User: A histidine sits on a helix of the bacterial protein ElaA, one turn from a leucine, and a 67-residue minibinder is modelled against both.

Target: MAWKIKAFNELTTTELYRILQLRCQVFIVEQECPYLDIDYLDIDANHLFLEEDDEIIAYCRLLDPGVTFQEASIGRVLVREDHRKKGLSHQMMLKAIAFHFDQKDYPSITLSGQTYLLEFYKGLGFEVVGSPYLEDNIEHIDLQLNRK

Starting binder: NDENFMKSIFRAIGFSLEYRMEKPGYTEDDAIDYLRMVAADFEMSDEEYDELREYADELLDELEAQR

A model of the two together, with the target as the first chain:
């Protein structure tokens, strides 16, 4: 298994295809939530993913400040169904935090998390900012982690 | 690959430890179990794990001093 962080223009066409297929499978098909997941923000993003045997099994999108929030952000957090409950999402979030805080030297990370995952994000040190809201009929809440 | 990147992982681990240590019933032994799990997941060398423990032990001492 190999973790990779690549800018959009560094992805192979096969890597991009696998990322988008996996996002579609999880966020649209499994969640039964029709929405436009491919939103052009991928083009200016860094992509963090775990590859095993030419398959992508975990992924998140790393966004710079000023794209979706004033702060840097992490979105599209997923683990393929057959690899869940093995700590992969925790490991991935630690890498994402390290990328933003130490490689990019950004002071803060804000993300929109589904409320059923609140304890997962709190377990990484994120704190709630604001109140719950609906996005695509799914309850979300914003969370923030500040570099100390 | 980079020693600097591994140390940045320590900081991220530190945020998680701070949250965990605030929970009622979370012990120092639980924190050590967490550190071992993360070290295994990241395939840390013995030297890297020793560095993580130095970082984490200092952080735990600081957290206790704040009580």

Binder Phe42, in the second helix, rests against target Gln91, Leu94 and Lys95. What does Phe42 to Asp do?

Advisor: Every structure and binding outcome here comes from computation, not measurement. This swap is predicted to impair binding. Asp42 forms a salt bridge with target Lys95, which probably cannot repay the loss of a ring covering Leu94.

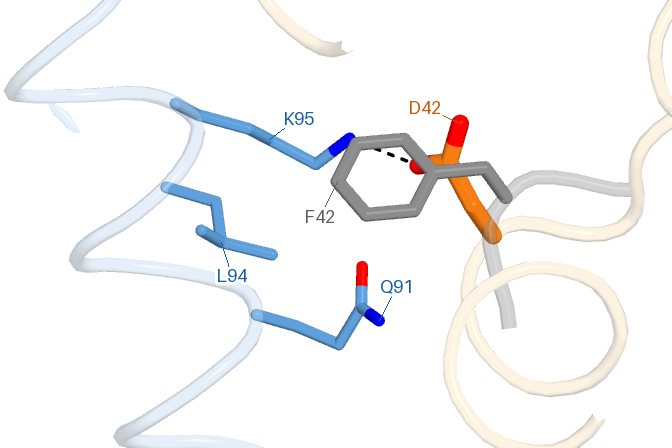
Phe42 to Asp, with the old side chain gray, the new one orange, and target Gln91, Leu94 and Lys95 blue. The close-ups each come from a single predicted structure, whose polar contacts are dashed; the text counts only contacts that most of the models share.

User: In the binder's first helix, Ser8 lies against target Ala98 and Asp102. What about Ser8 to Tyr?

Advisor: It is predicted to be harmful. Tyr8 keeps both contacts and reaches target Gln103, but binder Ile9 loses target Ala98, suggesting that the ring disturbs the neighbouring fit.

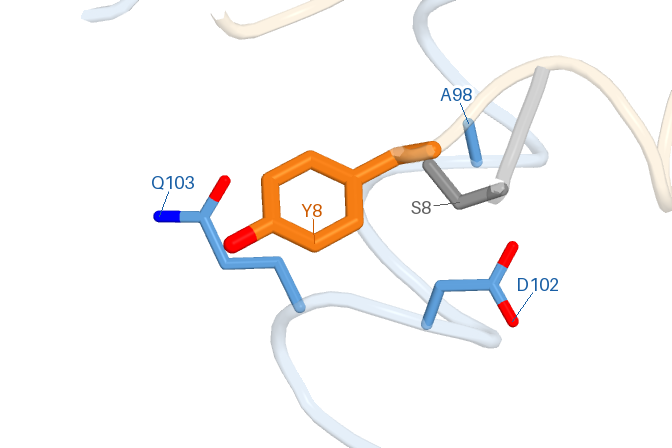
Ser8 to Tyr beside target Ala98, Asp102 and Gln103.

User: Binder Tyr34, in the second helix, leans on target His90 and hydrogen-bonds to it. How does Tyr34 to Phe fare?

Advisor: The swap is predicted to impair binding severely, and the design has no reliable placement on the target. Only the hydroxyl is removed, so its bond to the histidine probably matters.

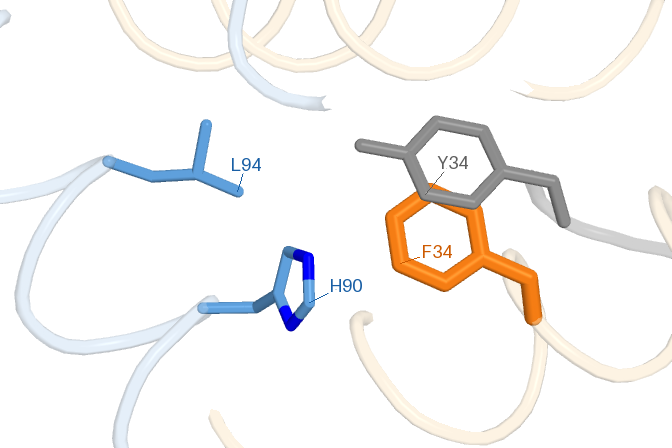
Tyr34 to Phe near target His90 and Leu94.

User: And Phe42 to Tyr, where the ring meets target Gln91, Leu94 and Lys95?

Advisor: That is predicted to be very harmful, with no dependable bound arrangement. The added hydroxyl may crowd the site or become buried without a partner.

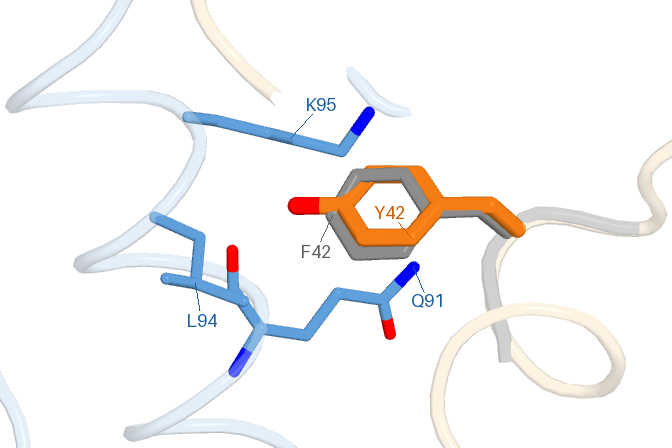
Phe42 to Tyr, laid onto the earlier design's pose, with target Gln91, Leu94 and Lys95.

User: Binder Phe15, in the first helix, touches target Phe101, Leu145, Arg147 and Lys148. What happens with Phe15 to Tyr?

Advisor: It is predicted to improve binding, and this design replaces the start as the running best. Tyr15 trades target Arg147 for Ile97 and hydrogen-bonds to the Lys148 backbone, although binder Ile9 loses target Ala98. The hydroxyl likely anchors a ring that still suits this hydrophobic patch.

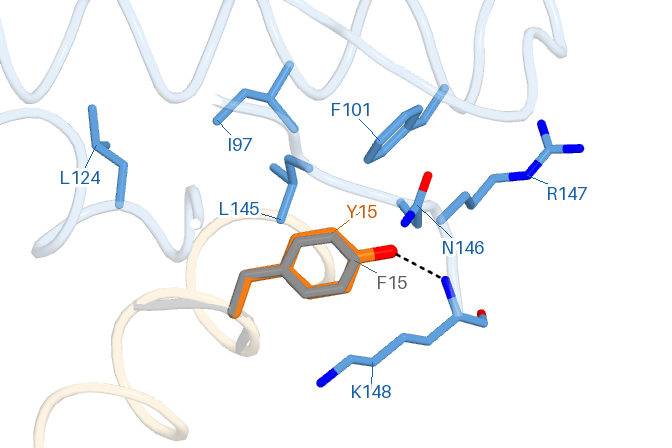
Phe15 to Tyr among target Ile97, Phe101, Leu145, Arg147 and Lys148.

User: With Tyr15 in place, what does Ser8 to Arg do at the contact with target Ala98 and Asp102?

Advisor: Arginine is predicted to impair binding. It touches Asp102 without a salt bridge and gives up Ala98, while binder Arg11 gains a hydrogen bond to the backbone of target Lys148. The charge looks suitable, but the side chain may be too long.

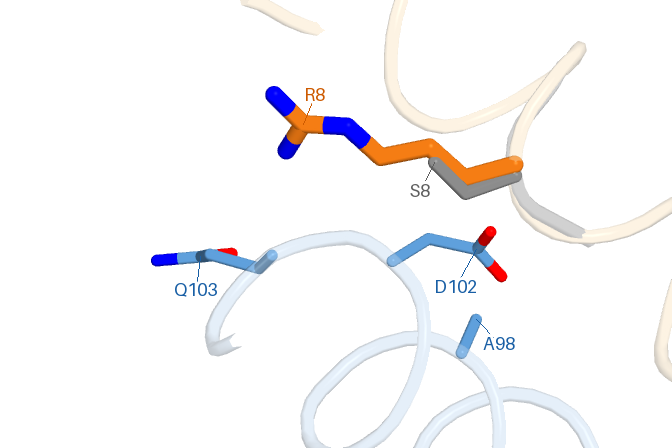
Ser8 to Arg beside target Ala98, Asp102 and Gln103.

User: Binder Glu22, in the first helix, has no lasting contact with the target. What about Glu22 to Arg?

Advisor: The swap is predicted to be helpful, so Arg22 joins Tyr15 in the running best. It forms a salt bridge with Glu127 in a target loop. Reversing the charge probably creates attraction at the edge of the interface.

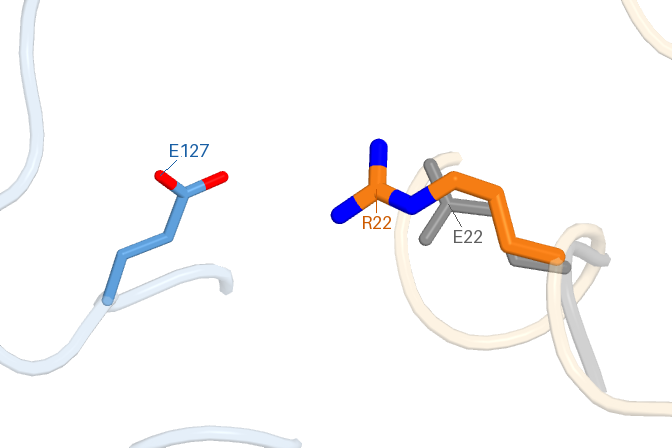
Glu22 to Arg with target Glu127.

User: Binder Ile13, also in the first helix, sits against target Leu94. How does Ile13 to Tyr compare?

Advisor: It is predicted to impair binding greatly, and no trustworthy complex emerges. A long aromatic side chain probably cannot fit where the compact isoleucine meets the leucine.

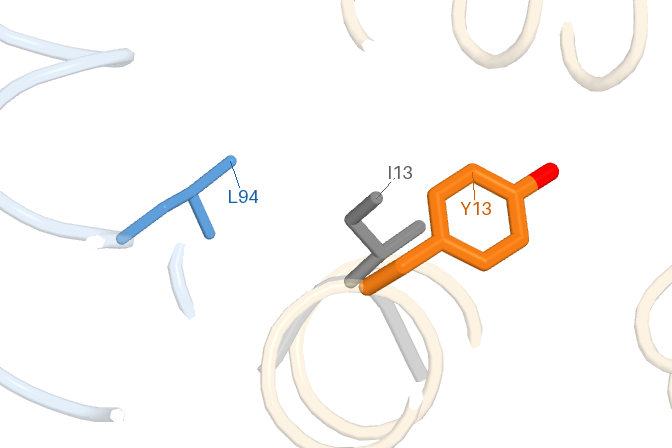
Ile13 to Tyr next to target Leu94.

User: What does Tyr34 to Phe do in the present running best, at the position that bonds to target His90?

Advisor: Here too it is predicted to be very harmful, leaving the binder's placement uncertain. Binder Tyr15 and Arg22 apparently cannot compensate for the missing hydroxyl.

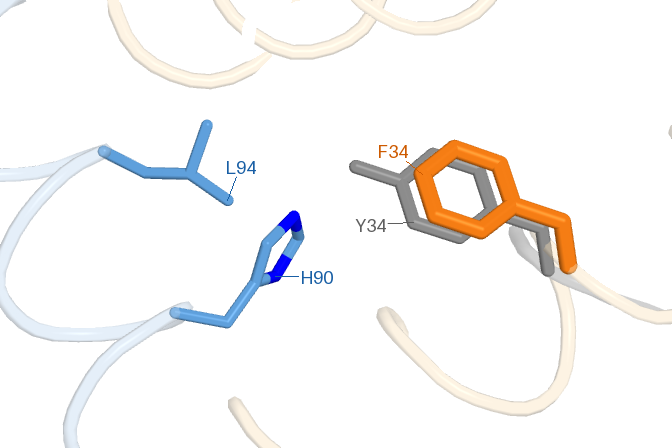
Tyr34 to Phe with target His90 and Leu94.

User: And Phe42 to Asp in this background, replacing the ring against target Gln91, Leu94 and Lys95?

Advisor: This time it is predicted to impair binding sharply. Asp42 hydrogen-bonds to Gln91 and pairs with Lys95, and binder Val38 now contacts target Leu94. Even together, these seem a poor substitute for the ring's broad nonpolar surface.

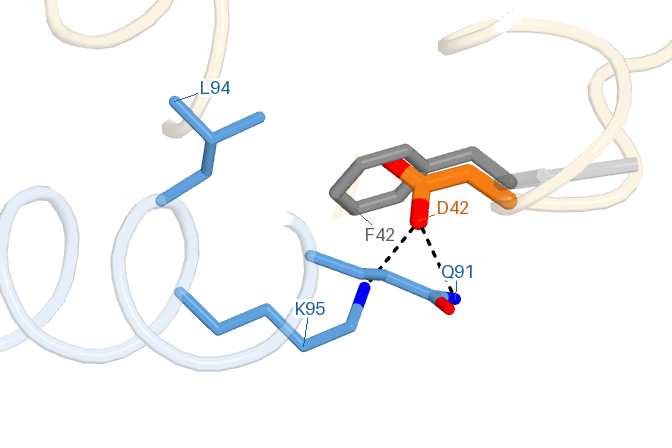
Phe42 to Asp facing target Gln91, Leu94 and Lys95.

User: Binder Ser16, in the first helix, hydrogen-bonds to the backbone of target Gly123. What does Ser16 to Tyr do?

Advisor: Tyrosine is predicted to be very harmful here, and the design finds no convincing position on the target. Both residues carry a hydroxyl, but serine holds it close to the binder's helix. At the far end of a ring it would probably overshoot Gly123, and the ring itself may force the two chains apart.

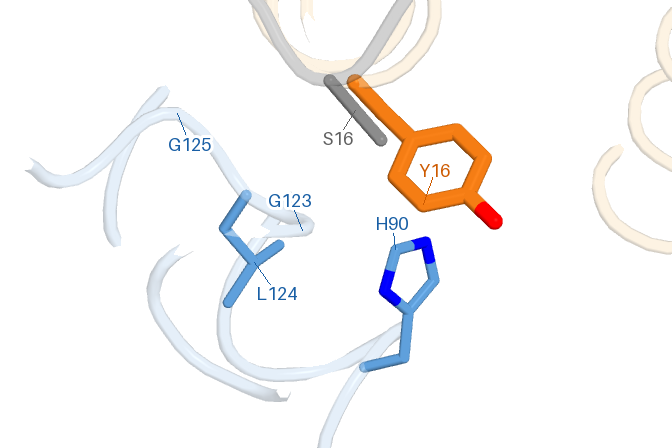
Ser16 to Tyr near target His90, Gly123, Leu124 and Gly125.

User: Binder Val38, in the second helix, only grazes target His90 and Leu94. What comes of Val38 to Leu?

Advisor: It is predicted to be harmless, with binding about unchanged, and the running best keeps valine. The longer leucine settles against Leu94, but that contact seems to add little.

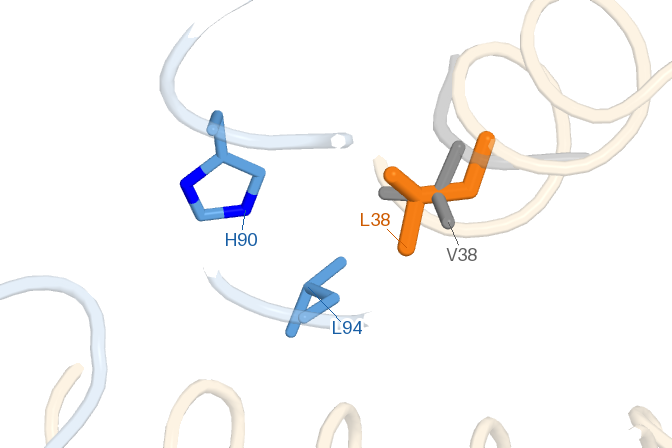
Val38 to Leu with target His90 and Leu94.

User: How about Ser16 to Arg, replacing the serine that bonds to the backbone of target Gly123?

Advisor: This swap is predicted to impair binding severely. The modelled complex is too uncertain to show what Arg16 touches. Arginine can donate hydrogen bonds and is more flexible than tyrosine, yet the two share an outcome, which suggests that there is room for only a short side chain so near the target's backbone.

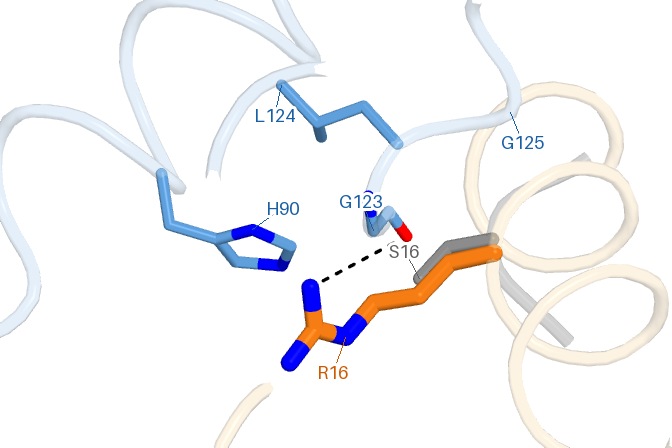
Ser16 to Arg near target His90, Gly123, Leu124 and Gly125.

User: In the running best, Ile9 in the binder's first helix rests on target Lys95. What happens with Ile9 to Leu?

Advisor: Although the two residues are isomers, the swap is predicted to be very harmful. Leu9 contacts target Leu94 in place of Lys95. Moving the branch point may redirect the side chain and upset the fit between the helices, but that one exchanged contact does not explain so large an effect.

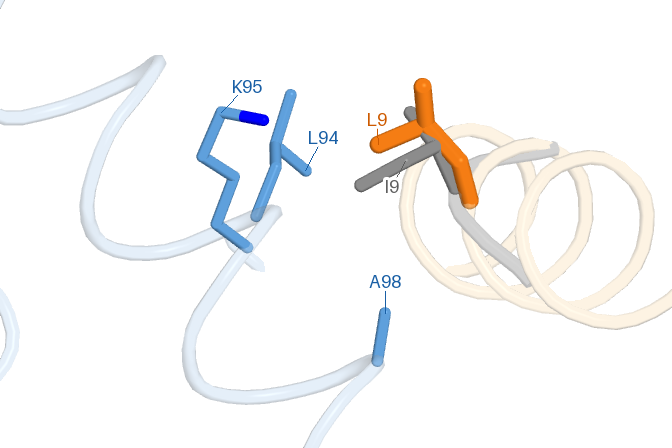
Ile9 to Leu beside target Leu94, Lys95 and Ala98.

User: Binder Ser8 still lies against target Ala98 and Asp102. How does Ser8 to Gly fare?

Advisor: Removing the side chain is predicted to improve binding, and the running best now carries Gly8, Tyr15 and Arg22. Gly8 only brushes Ala98 and Asp102, so no new contact accounts for the gain. Glycine usually costs a helix some stability, but here it may relieve crowding, which would fit the results with tyrosine and arginine at this position.

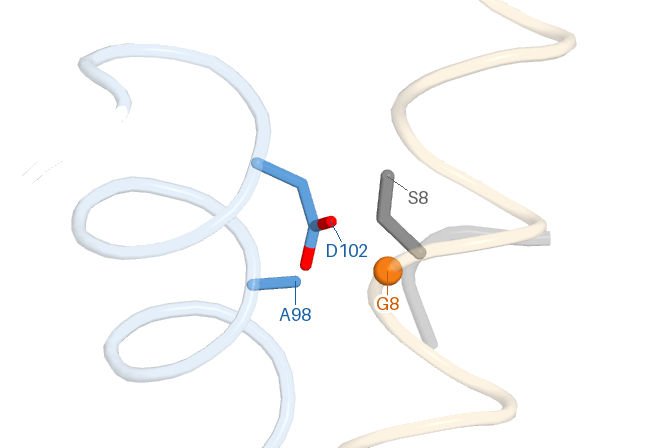
Ser8 to Gly beside target Ala98 and Asp102.

User: From that glycine, with its faint contact to target Ala98 and Asp102, what does Gly8 to Trp do?

Advisor: It is predicted to impair binding greatly. Trp8 lies across target Ala98, Asp102 and Gln103, while binder Phe5 loses its own contact with Gln103. The double ring probably acts as a wedge, touching more of the target at the expense of the surrounding fit.

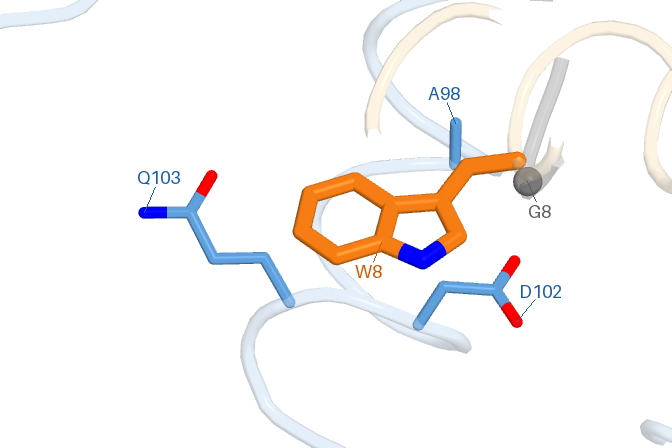
Gly8 to Trp with target Ala98, Asp102 and Gln103.

User: Binder Tyr15 touches target Ile97, Phe101, Leu145 and Lys148, and hydrogen-bonds to the Lys148 backbone. What about Tyr15 to Trp?

Advisor: The larger ring is predicted to be very harmful. Trp15 keeps those neighbours and adds target Arg147, but the backbone hydrogen bond is gone. Phenylalanine lacks that bond too, so the hydroxyl is probably what sets tyrosine apart, and tryptophan's bulk may carry a further cost.

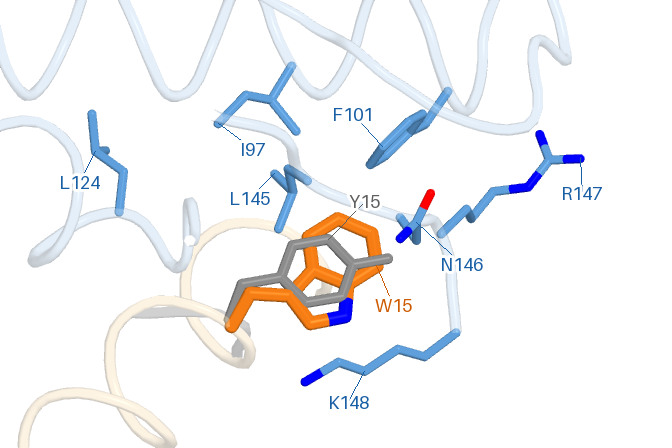
Tyr15 to Trp among target Ile97, Phe101, Leu145, Arg147 and Lys148.

User: And Gly8 to Lys, where the glycine just skims target Ala98 and Asp102?

Advisor: Lysine is predicted to impair binding sharply. It touches Asp102 but forms no salt bridge. Binder Arg11 gains contacts with target Phe101 and Arg147 and a hydrogen bond to the Lys148 backbone. However, binder Phe5, Ile9 and Glu18 stop resting against target Gln103, Ala98 and Lys148, respectively. A long side chain here seems to shift how the whole first helix sits.

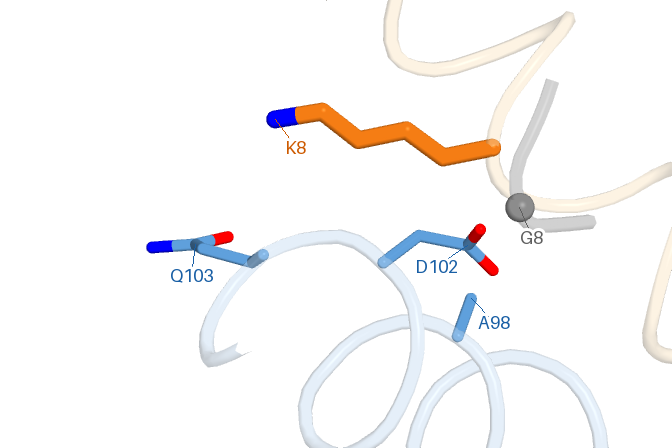
Gly8 to Lys with target Ala98, Asp102 and Gln103.

User: Which design ranks highest overall?

Advisor: It is the one combining Ser8 to Gly, Phe15 to Tyr and Glu22 to Arg. Together these swaps are predicted to improve binding greatly over the start, and the interface is modelled with confidence.

Final binder: NDENFMKGIFRAIGYSLEYRMRKPGYTEDDAIDYLRMVAADFEMSDEEYDELREYADELLDELEAQR

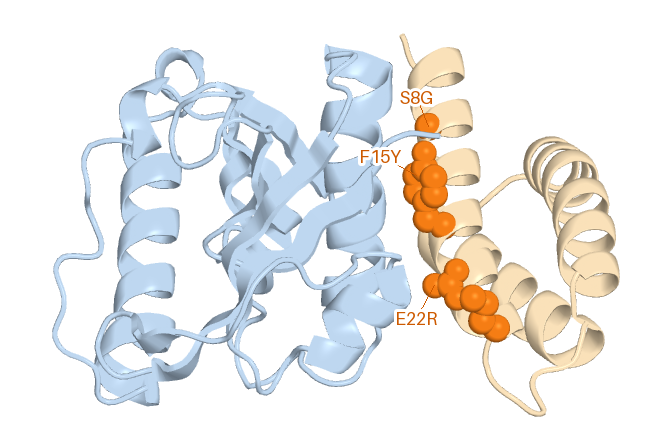
The whole final complex, with the target pale blue, the binder pale orange, and the side chains that differ from the start as orange spheres.

User: What does this target want from a binder?

Advisor: The predictions favor nonpolar side chains fitted closely to the target helix that carries Leu94, Lys95, Ile97 and Ala98. Binder Phe5, Ile9, Ala12, Ile13 and Phe42 supply them. Shape appears to matter, with isoleucine preferred at positions 9 and 13 and phenylalanine at 42, whereas position 38 accepts valine or leucine.

They also favor well-placed hydroxyls: binder Tyr34 for target His90, Tyr15 for the backbone of target Lys148, and the short Ser16 for the backbone of target Gly123. Arginine is preferred to glutamate at binder position 22, although its salt bridge to target Glu127 is not among the final design's contacts, so that explanation is tentative.

Binder position 8 does best with no side chain at all. The swaps predicted to be harmful mostly add bulk at positions 8, 13 or 16, remove a bonded hydroxyl, or bring polarity to position 42, and extra contacts or an apparently matching charge do not make up for those changes.